# Reading a minibinder interface, mutation by mutation

The target is the GST N-terminal domain of Arabidopsis thaliana glutathione S-transferase U14: DTVKLIGCSDDPFSIRPRVALHLKSIKYEYLEEPDDDLGEKSQLLLKSNPIHKKTPVLIHGDLAICESLNIVQYLDEAWPSDP

The starting design is an 86-residue minibinder: SSHHLSKAERIESARKAAVKFADLLLNKLQKAVKKGDEDKVEKFLNKLKLFLDAIDKVAEIAGVDELYDIREELAEMIKKRVKAMQ

This is the structural model for those sequences.
Amino acid sequence: DTVKLIGCSDDPFSIRPRVALHLKSIKYEYLEEPDDDLGEKSQLLLKSNPIHKKTPVLIHGDLAICESLNIVQYLDEAWPSDP
Amino acid sequence: SSHHLSKAERIESARKAAVKFADLLLNKLQKAVKKGDEDKVEKFLNKLKLFLDAIDKVAEIAGVDELYDIREELAEMIKKRVKAMQ
């Protein structure tokens, strides 16, 4: 399954899953959202997180996981690390 | 079987991602300081503090103690860069 991360580059909560993806060597496509002040939210973000309409969102296949700590826990469970 | 990056290589990849993020925020902070935009200065200083806390939380959840070392390195980098803006 594909892995995509919808994030905002100046948002500390978006860095949490990004660091986790690198620690687990997971290939992913990074999708930058515009600043809340400057741009329209993408249709993918609105579809993937319709309630809060906020980043980060991890998309794994058809599954959308919202909230940065939930995403980190999901990655840890789905890709268990060897030490 | 699958691609195998060493632990050291994965840690370095995470460090590079974290440094890029810190550098982006520091550049935005520097611009805010130069413009005298006190609201944005406060905003980006707070984001830098949250960023360091975010690294610690990933280290805790993933069980990767090397991230605590990266966080200290980033904290020192940030301190030096902010001091240079004054």

The site includes an acidic target loop (S9 to P12), a helix bearing I15, R16, V19, H22 and L23, and a second helix bearing L69 and V72. The binder meets it mainly through its own helices 1 and 2.

All structures and effects described here come from computational prediction, and real binding may differ. Each variant adds one binder mutation to the incumbent, the best design so far, and is compared with it.

## 1. R10I

Binder R10, in helix 1, hydrogen-bonds to the backbone of target L23 and rests against L23, K24 and S25. R10I is predicted to underperform the incumbent by a wide margin.

Isoleucine touches only target L23, while binder A14 and F21 lose contact with target L23 and D10, respectively. A short hydrocarbon probably cannot replace arginine's reach and hydrogen bonding.

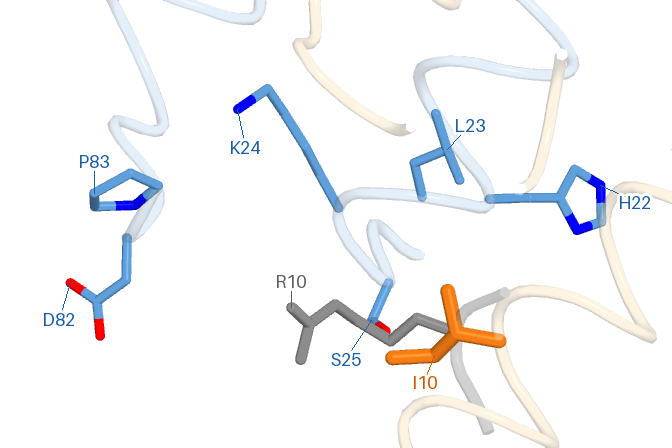
R10I is shown with the old side chain in gray, the new in orange, and target H22, L23, K24 and S25 in blue. Each close-up shows one of several predicted models, with close polar atoms joined by dashes; the text goes by what most predictions agree on, which may be fewer bonds.

## 2. K28H

Binder K28, in helix 1, forms a salt bridge with target D10. Under K28H, predicted affinity holds about steady, and the incumbent stays.

Histidine only grazes D10. The bridge seems dispensable, perhaps because binder K47 also pairs with that aspartate.

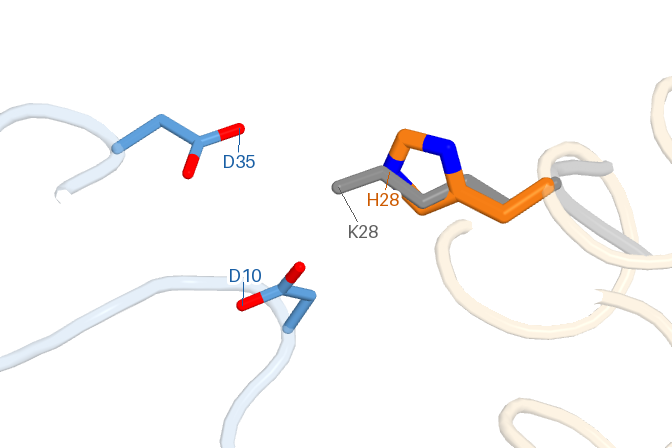
K28H is shown with target D10 and D35.

## 3. K7R

Binder K7, in helix 1, has no lasting contact with the target. Following K7R, modelled binding is enhanced, and this variant becomes the incumbent.

Arginine forms a salt bridge with target D82. The charge is unchanged, so the gain likely comes from its longer reach and a guanidinium group well shaped for a carboxylate.

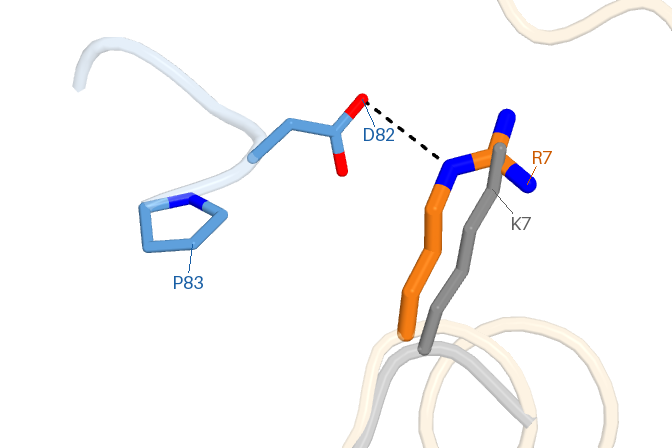
K7R is shown with target D82 and P83.

## 4. L5F

Binder L5, in the N-terminal loop, brushes target S25. All told, the L5F variant is expected to bind much as before and is set aside.

Phenylalanine lies against S25, and binder K57 picks up contact with target L69. A small polar serine probably offers the ring little hydrophobic surface to bury.

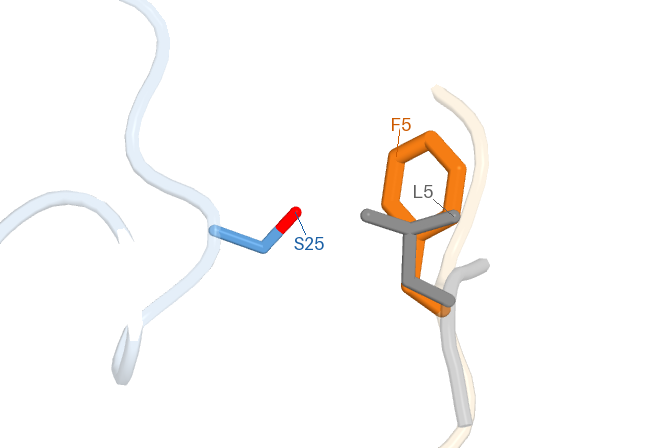
L5F is shown with target S25.

## 5. A54E

Binder A54, in helix 2, sits against target R16. A54E is predicted to weaken binding, so alanine stays.

Glutamate forms a salt bridge with R16 and contacts target P12, F13 and I15, while binder K57 comes near the like-charged R16. Fitting a larger, charged group into this space may cost more than the bridge returns.

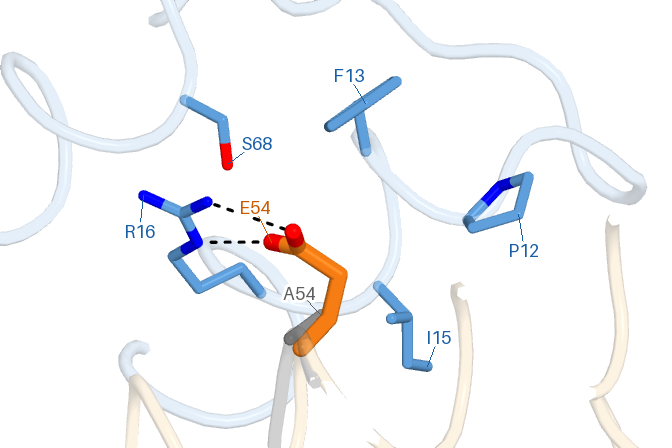
A54E is shown with target P12, F13, I15 and R16.

## 6. F21I

Binder F21, in helix 1, spreads across target S9, D10, D11, P12 and I15. Calculations indicate that F21I strongly disfavors complex formation, and it is dropped.

The variant cannot be placed reliably, so its contacts are unknown. Plausibly, a smaller, branched side chain cannot support the target loop as the broad ring does.

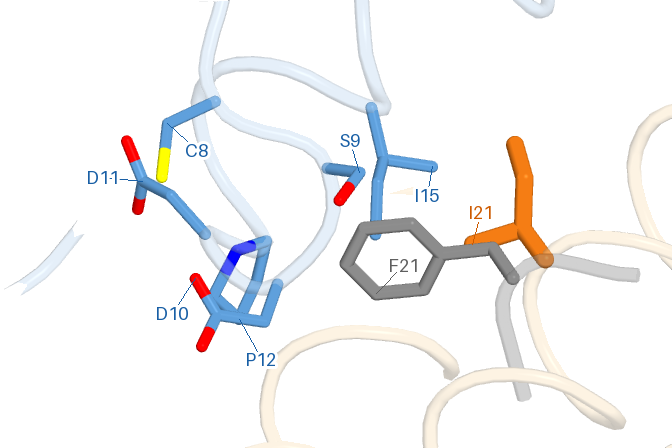
F21I is shown with target S9, D10, D11, P12 and I15.

## 7. I55S

Binder I55, in helix 2, makes only glancing contact with target V19. I55S roughly matches the incumbent in predicted binding and is not kept.

Serine has no persistent target contact, suggesting that the touch on V19 contributes little.

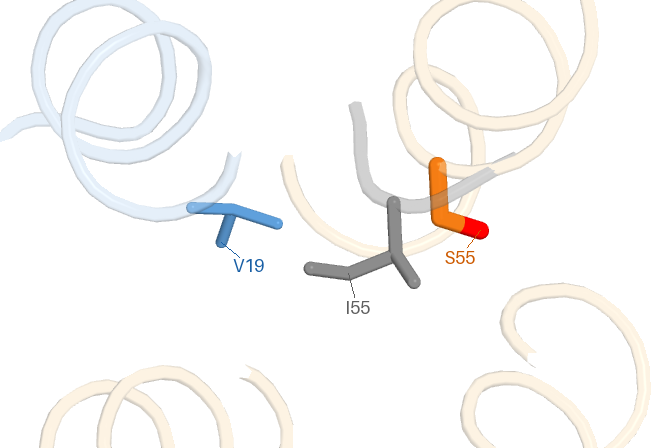
I55S is shown with target V19.

## 8. L5S

Binder loop residue L5 just reaches target S25. Under L5S, computed affinity is about level, and leucine remains.

Serine hydrogen-bonds to S25, and binder S13 settles against target H22. A peripheral hydrogen bond may merely replace one with water. With phenylalanine also neutral, this position looks permissive.

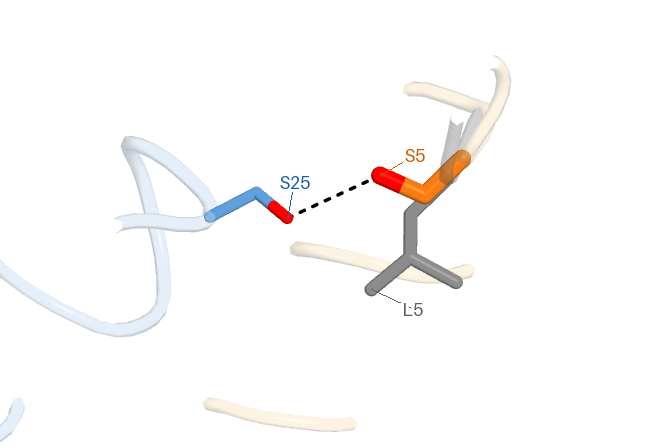
L5S is shown with target S25.

## 9. R10Q

Binder R10 reaches from helix 1 along target L23, K24 and S25, bonding to the L23 backbone. Following R10Q, predicted binding is sharply reduced, so arginine stays.

Glutamine touches L23 and hydrogen-bonds to S25 instead. Both it and isoleucine lose the backbone bond and the positive charge, suggesting that polarity alone is insufficient here.

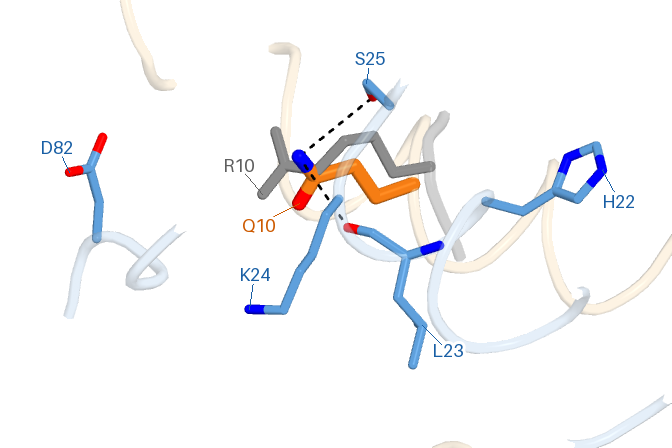
R10Q is shown with target H22, L23, K24, S25 and D82.

## 10. K47W

Binder K47, in helix 2, holds target D10 through a salt bridge and a backbone hydrogen bond, and leans on target P12. Overall, the K47W variant is expected to bind far more weakly and is discarded.

Tryptophan still touches both residues, and binder R10 gains contact with target P83, but both polar links vanish. Bulk apparently cannot replace a positive charge beside this acidic loop.

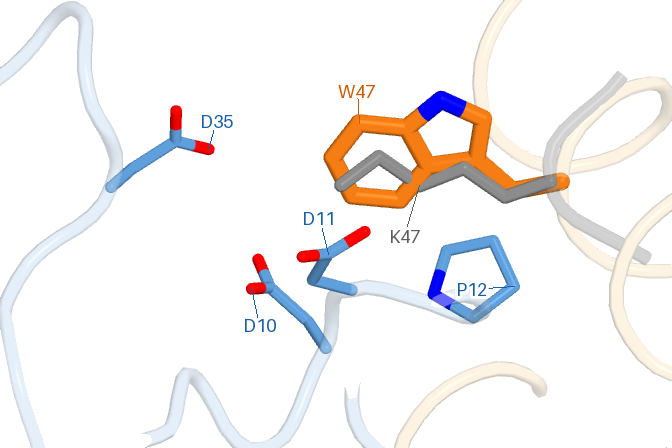
K47W is shown with target D10, D11, P12 and D35.

## 11. K20N

Binder K20, in helix 1, does not consistently touch the target. K20N is predicted to strengthen binding and joins K7R in the incumbent.

Asparagine makes no stable target contact either, and binder R10 loses its packing against target K24. The contacts do not explain this gain.

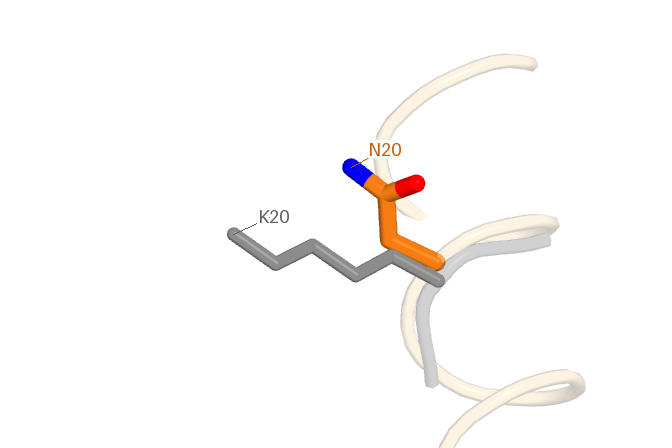
K20N is shown with no target residue near enough to draw.

## 12. V58W

Binder V58, in helix 2, nestles against target R16 and V72. Calculations indicate that V58W heavily disfavors the complex, and valine is retained.

No trustworthy arrangement emerges for this variant. One reasonable inference is that tryptophan overfills a valine-sized space against the two target helices.

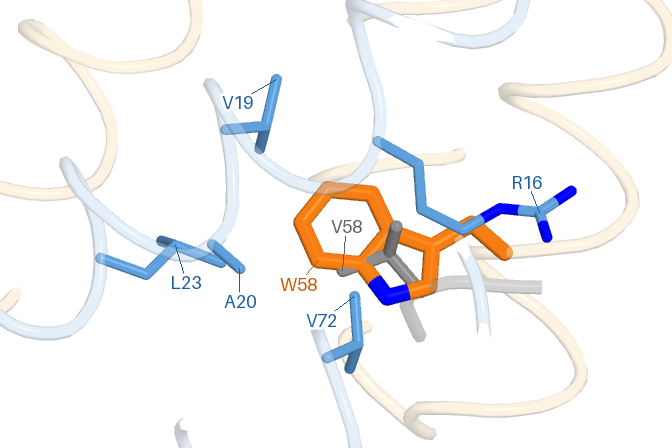
V58W is shown with target R16, V19, A20, L23 and V72.

## 13. K47L

From helix 2, binder K47 engages the charge and backbone of target D10 and touches P12. K47L underperforms the incumbent in predicted binding and is not adopted.

Leucine keeps the packing but neither polar link. Binder K28 gains bonds to target S9 and D35, and binder K40 pairs with target D37. Meanwhile, binder R7 loses target D82 and P83, and binder F21 loses target D10. The new links may make the loss milder than with tryptophan, but both variants point to a need for lysine's charged tip.

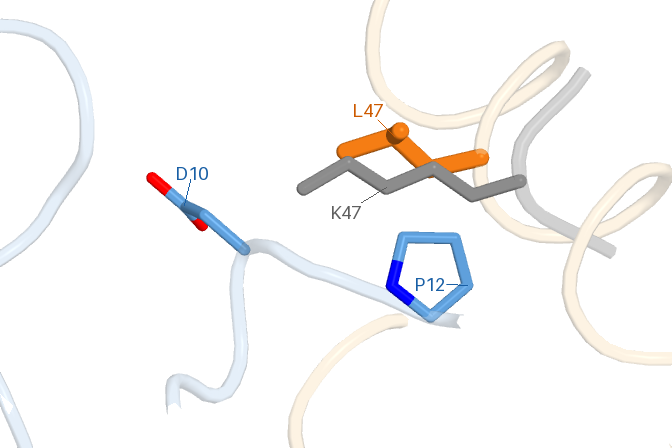
K47L is shown with target D10 and P12.

## 14. S2N

Binder S2, in the N-terminal loop, rests on target S25. Under S2N, expected affinity holds roughly steady, leaving the incumbent in place.

Asparagine only skims target K24 and S25. This end of the chain is probably too mobile to contribute much.

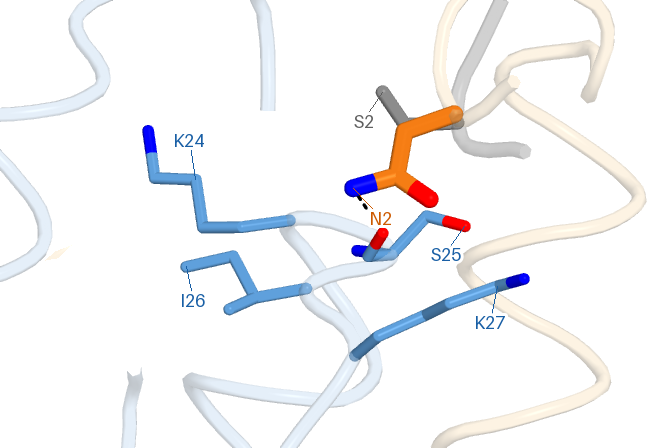
S2N is shown with target K24, S25, I26 and K27.

## 15. A54S

The methyl group of binder A54, in helix 2, meets target R16. Following A54S, modelled binding is enhanced, and the mutation is carried forward with K7R and K20N.

Serine keeps that contact and hydrogen-bonds to both R16 and the backbone of target P12. Binder R10 also regains target K24. A small hydroxyl seems to satisfy polar partners where glutamate is too large or too costly to bury. Binder K57 approaches target R16 in both variants, so that repulsion alone is unlikely to explain the glutamate result.

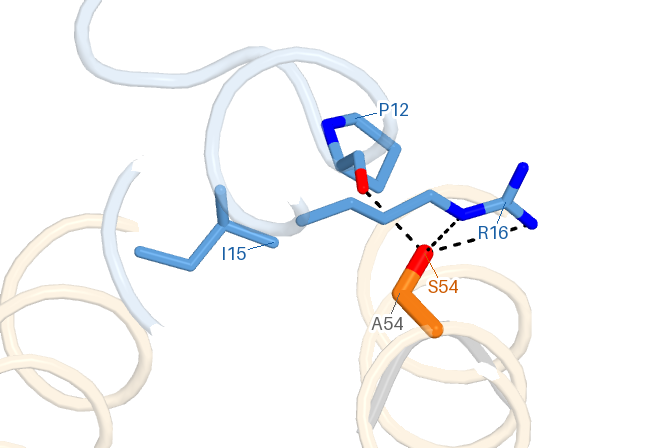
A54S is shown with target P12, I15 and R16.

## 16. I55R

Binder I55, in helix 2, lightly touches target V19. All told, the I55R variant is predicted to bind much more weakly and is rejected.

Arginine finds no steady partner on the target. Salt bridges from binder R7 to target D82 and from binder D53 to target R16 disappear, although binder L67 gains contact with target L23. Since serine is tolerated, the likely problem is a long, charged side chain disturbing how the helices sit.

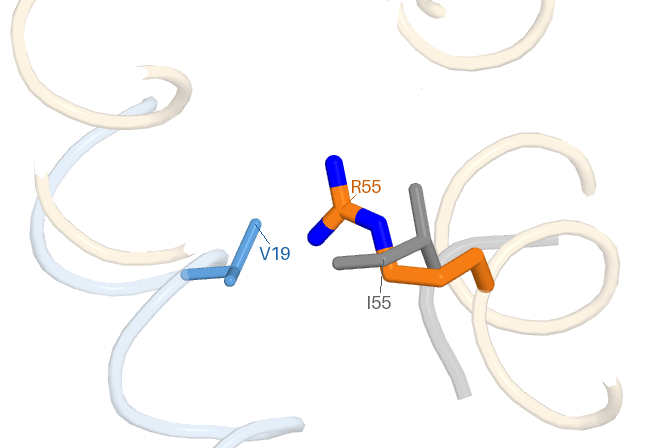
I55R is shown with target V19.

## 17. S2L

Binder loop residue S2 now lies against target S25 and hydrogen-bonds to its backbone. S2L is predicted to leave binding essentially unchanged, and serine stays.

Leucine makes no sustained target contact. As with asparagine, loosening this attachment appears to cost little.

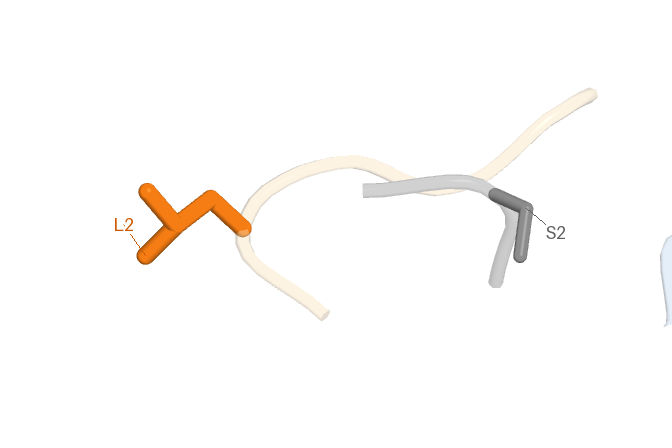
S2L is shown with the old binder laid onto the new pose and no target residue near enough to draw.

## 18. D56E

Binder D56, in helix 2, has no regular partner on the target. Calculations indicate that D56E is about neutral toward complex formation, and the incumbent stands.

Glutamate finds no partner either, so lengthening the side chain at the same charge presumably leaves the interface undisturbed.

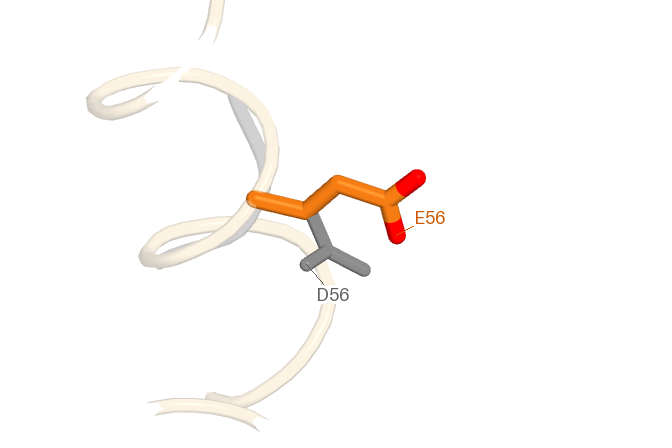
D56E is shown with no target residue near enough to draw.

## What the target wants from a binder

The best design overall carries K7R, K20N and A54S: SSHHLSRAERIESARKAAVNFADLLLNKLQKAVKKGDEDKVEKFLNKLKLFLDSIDKVAEIAGVDELYDIREELAEMIKKRVKAMQ

Its predicted binding is far better than that of the start, and its interface is modelled with confidence.

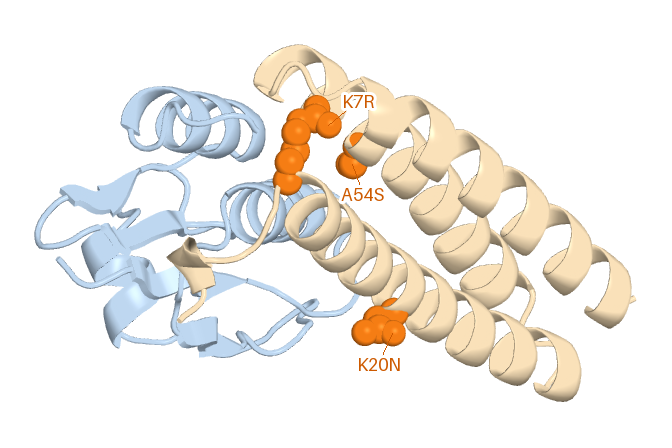
The whole final complex shows the target in pale blue, the binder in pale orange, and side chains that differ from the start as orange spheres.

The predictions favor an interface carried by binder positions 10, 21, 47 and 58. Arginine at 10 bonds to the backbone of target L23 and, in the final design, D82. An aromatic ring at 21 covers the target's acidic loop, while lysine at 47 meets the charge and backbone of target D10. A compact hydrophobic residue at 58 fits against target R16 and V72.

Around these, the predictions favor arginine at binder position 7 to reach target D82, and a small hydroxyl at 54 to link target P12 and R16. Asparagine is preferred to lysine at binder position 20, for reasons the contacts leave open. Binder positions 2, 5, 28 and 56 tolerate the mutations tried, without a predicted gain.

They argue against replacing binder R10, shrinking F21, removing the charge of K47, or placing glutamate at 54, arginine at 55 or tryptophan at 58. An added contact appears to help only when the side chain's size and charge also suit its surroundings.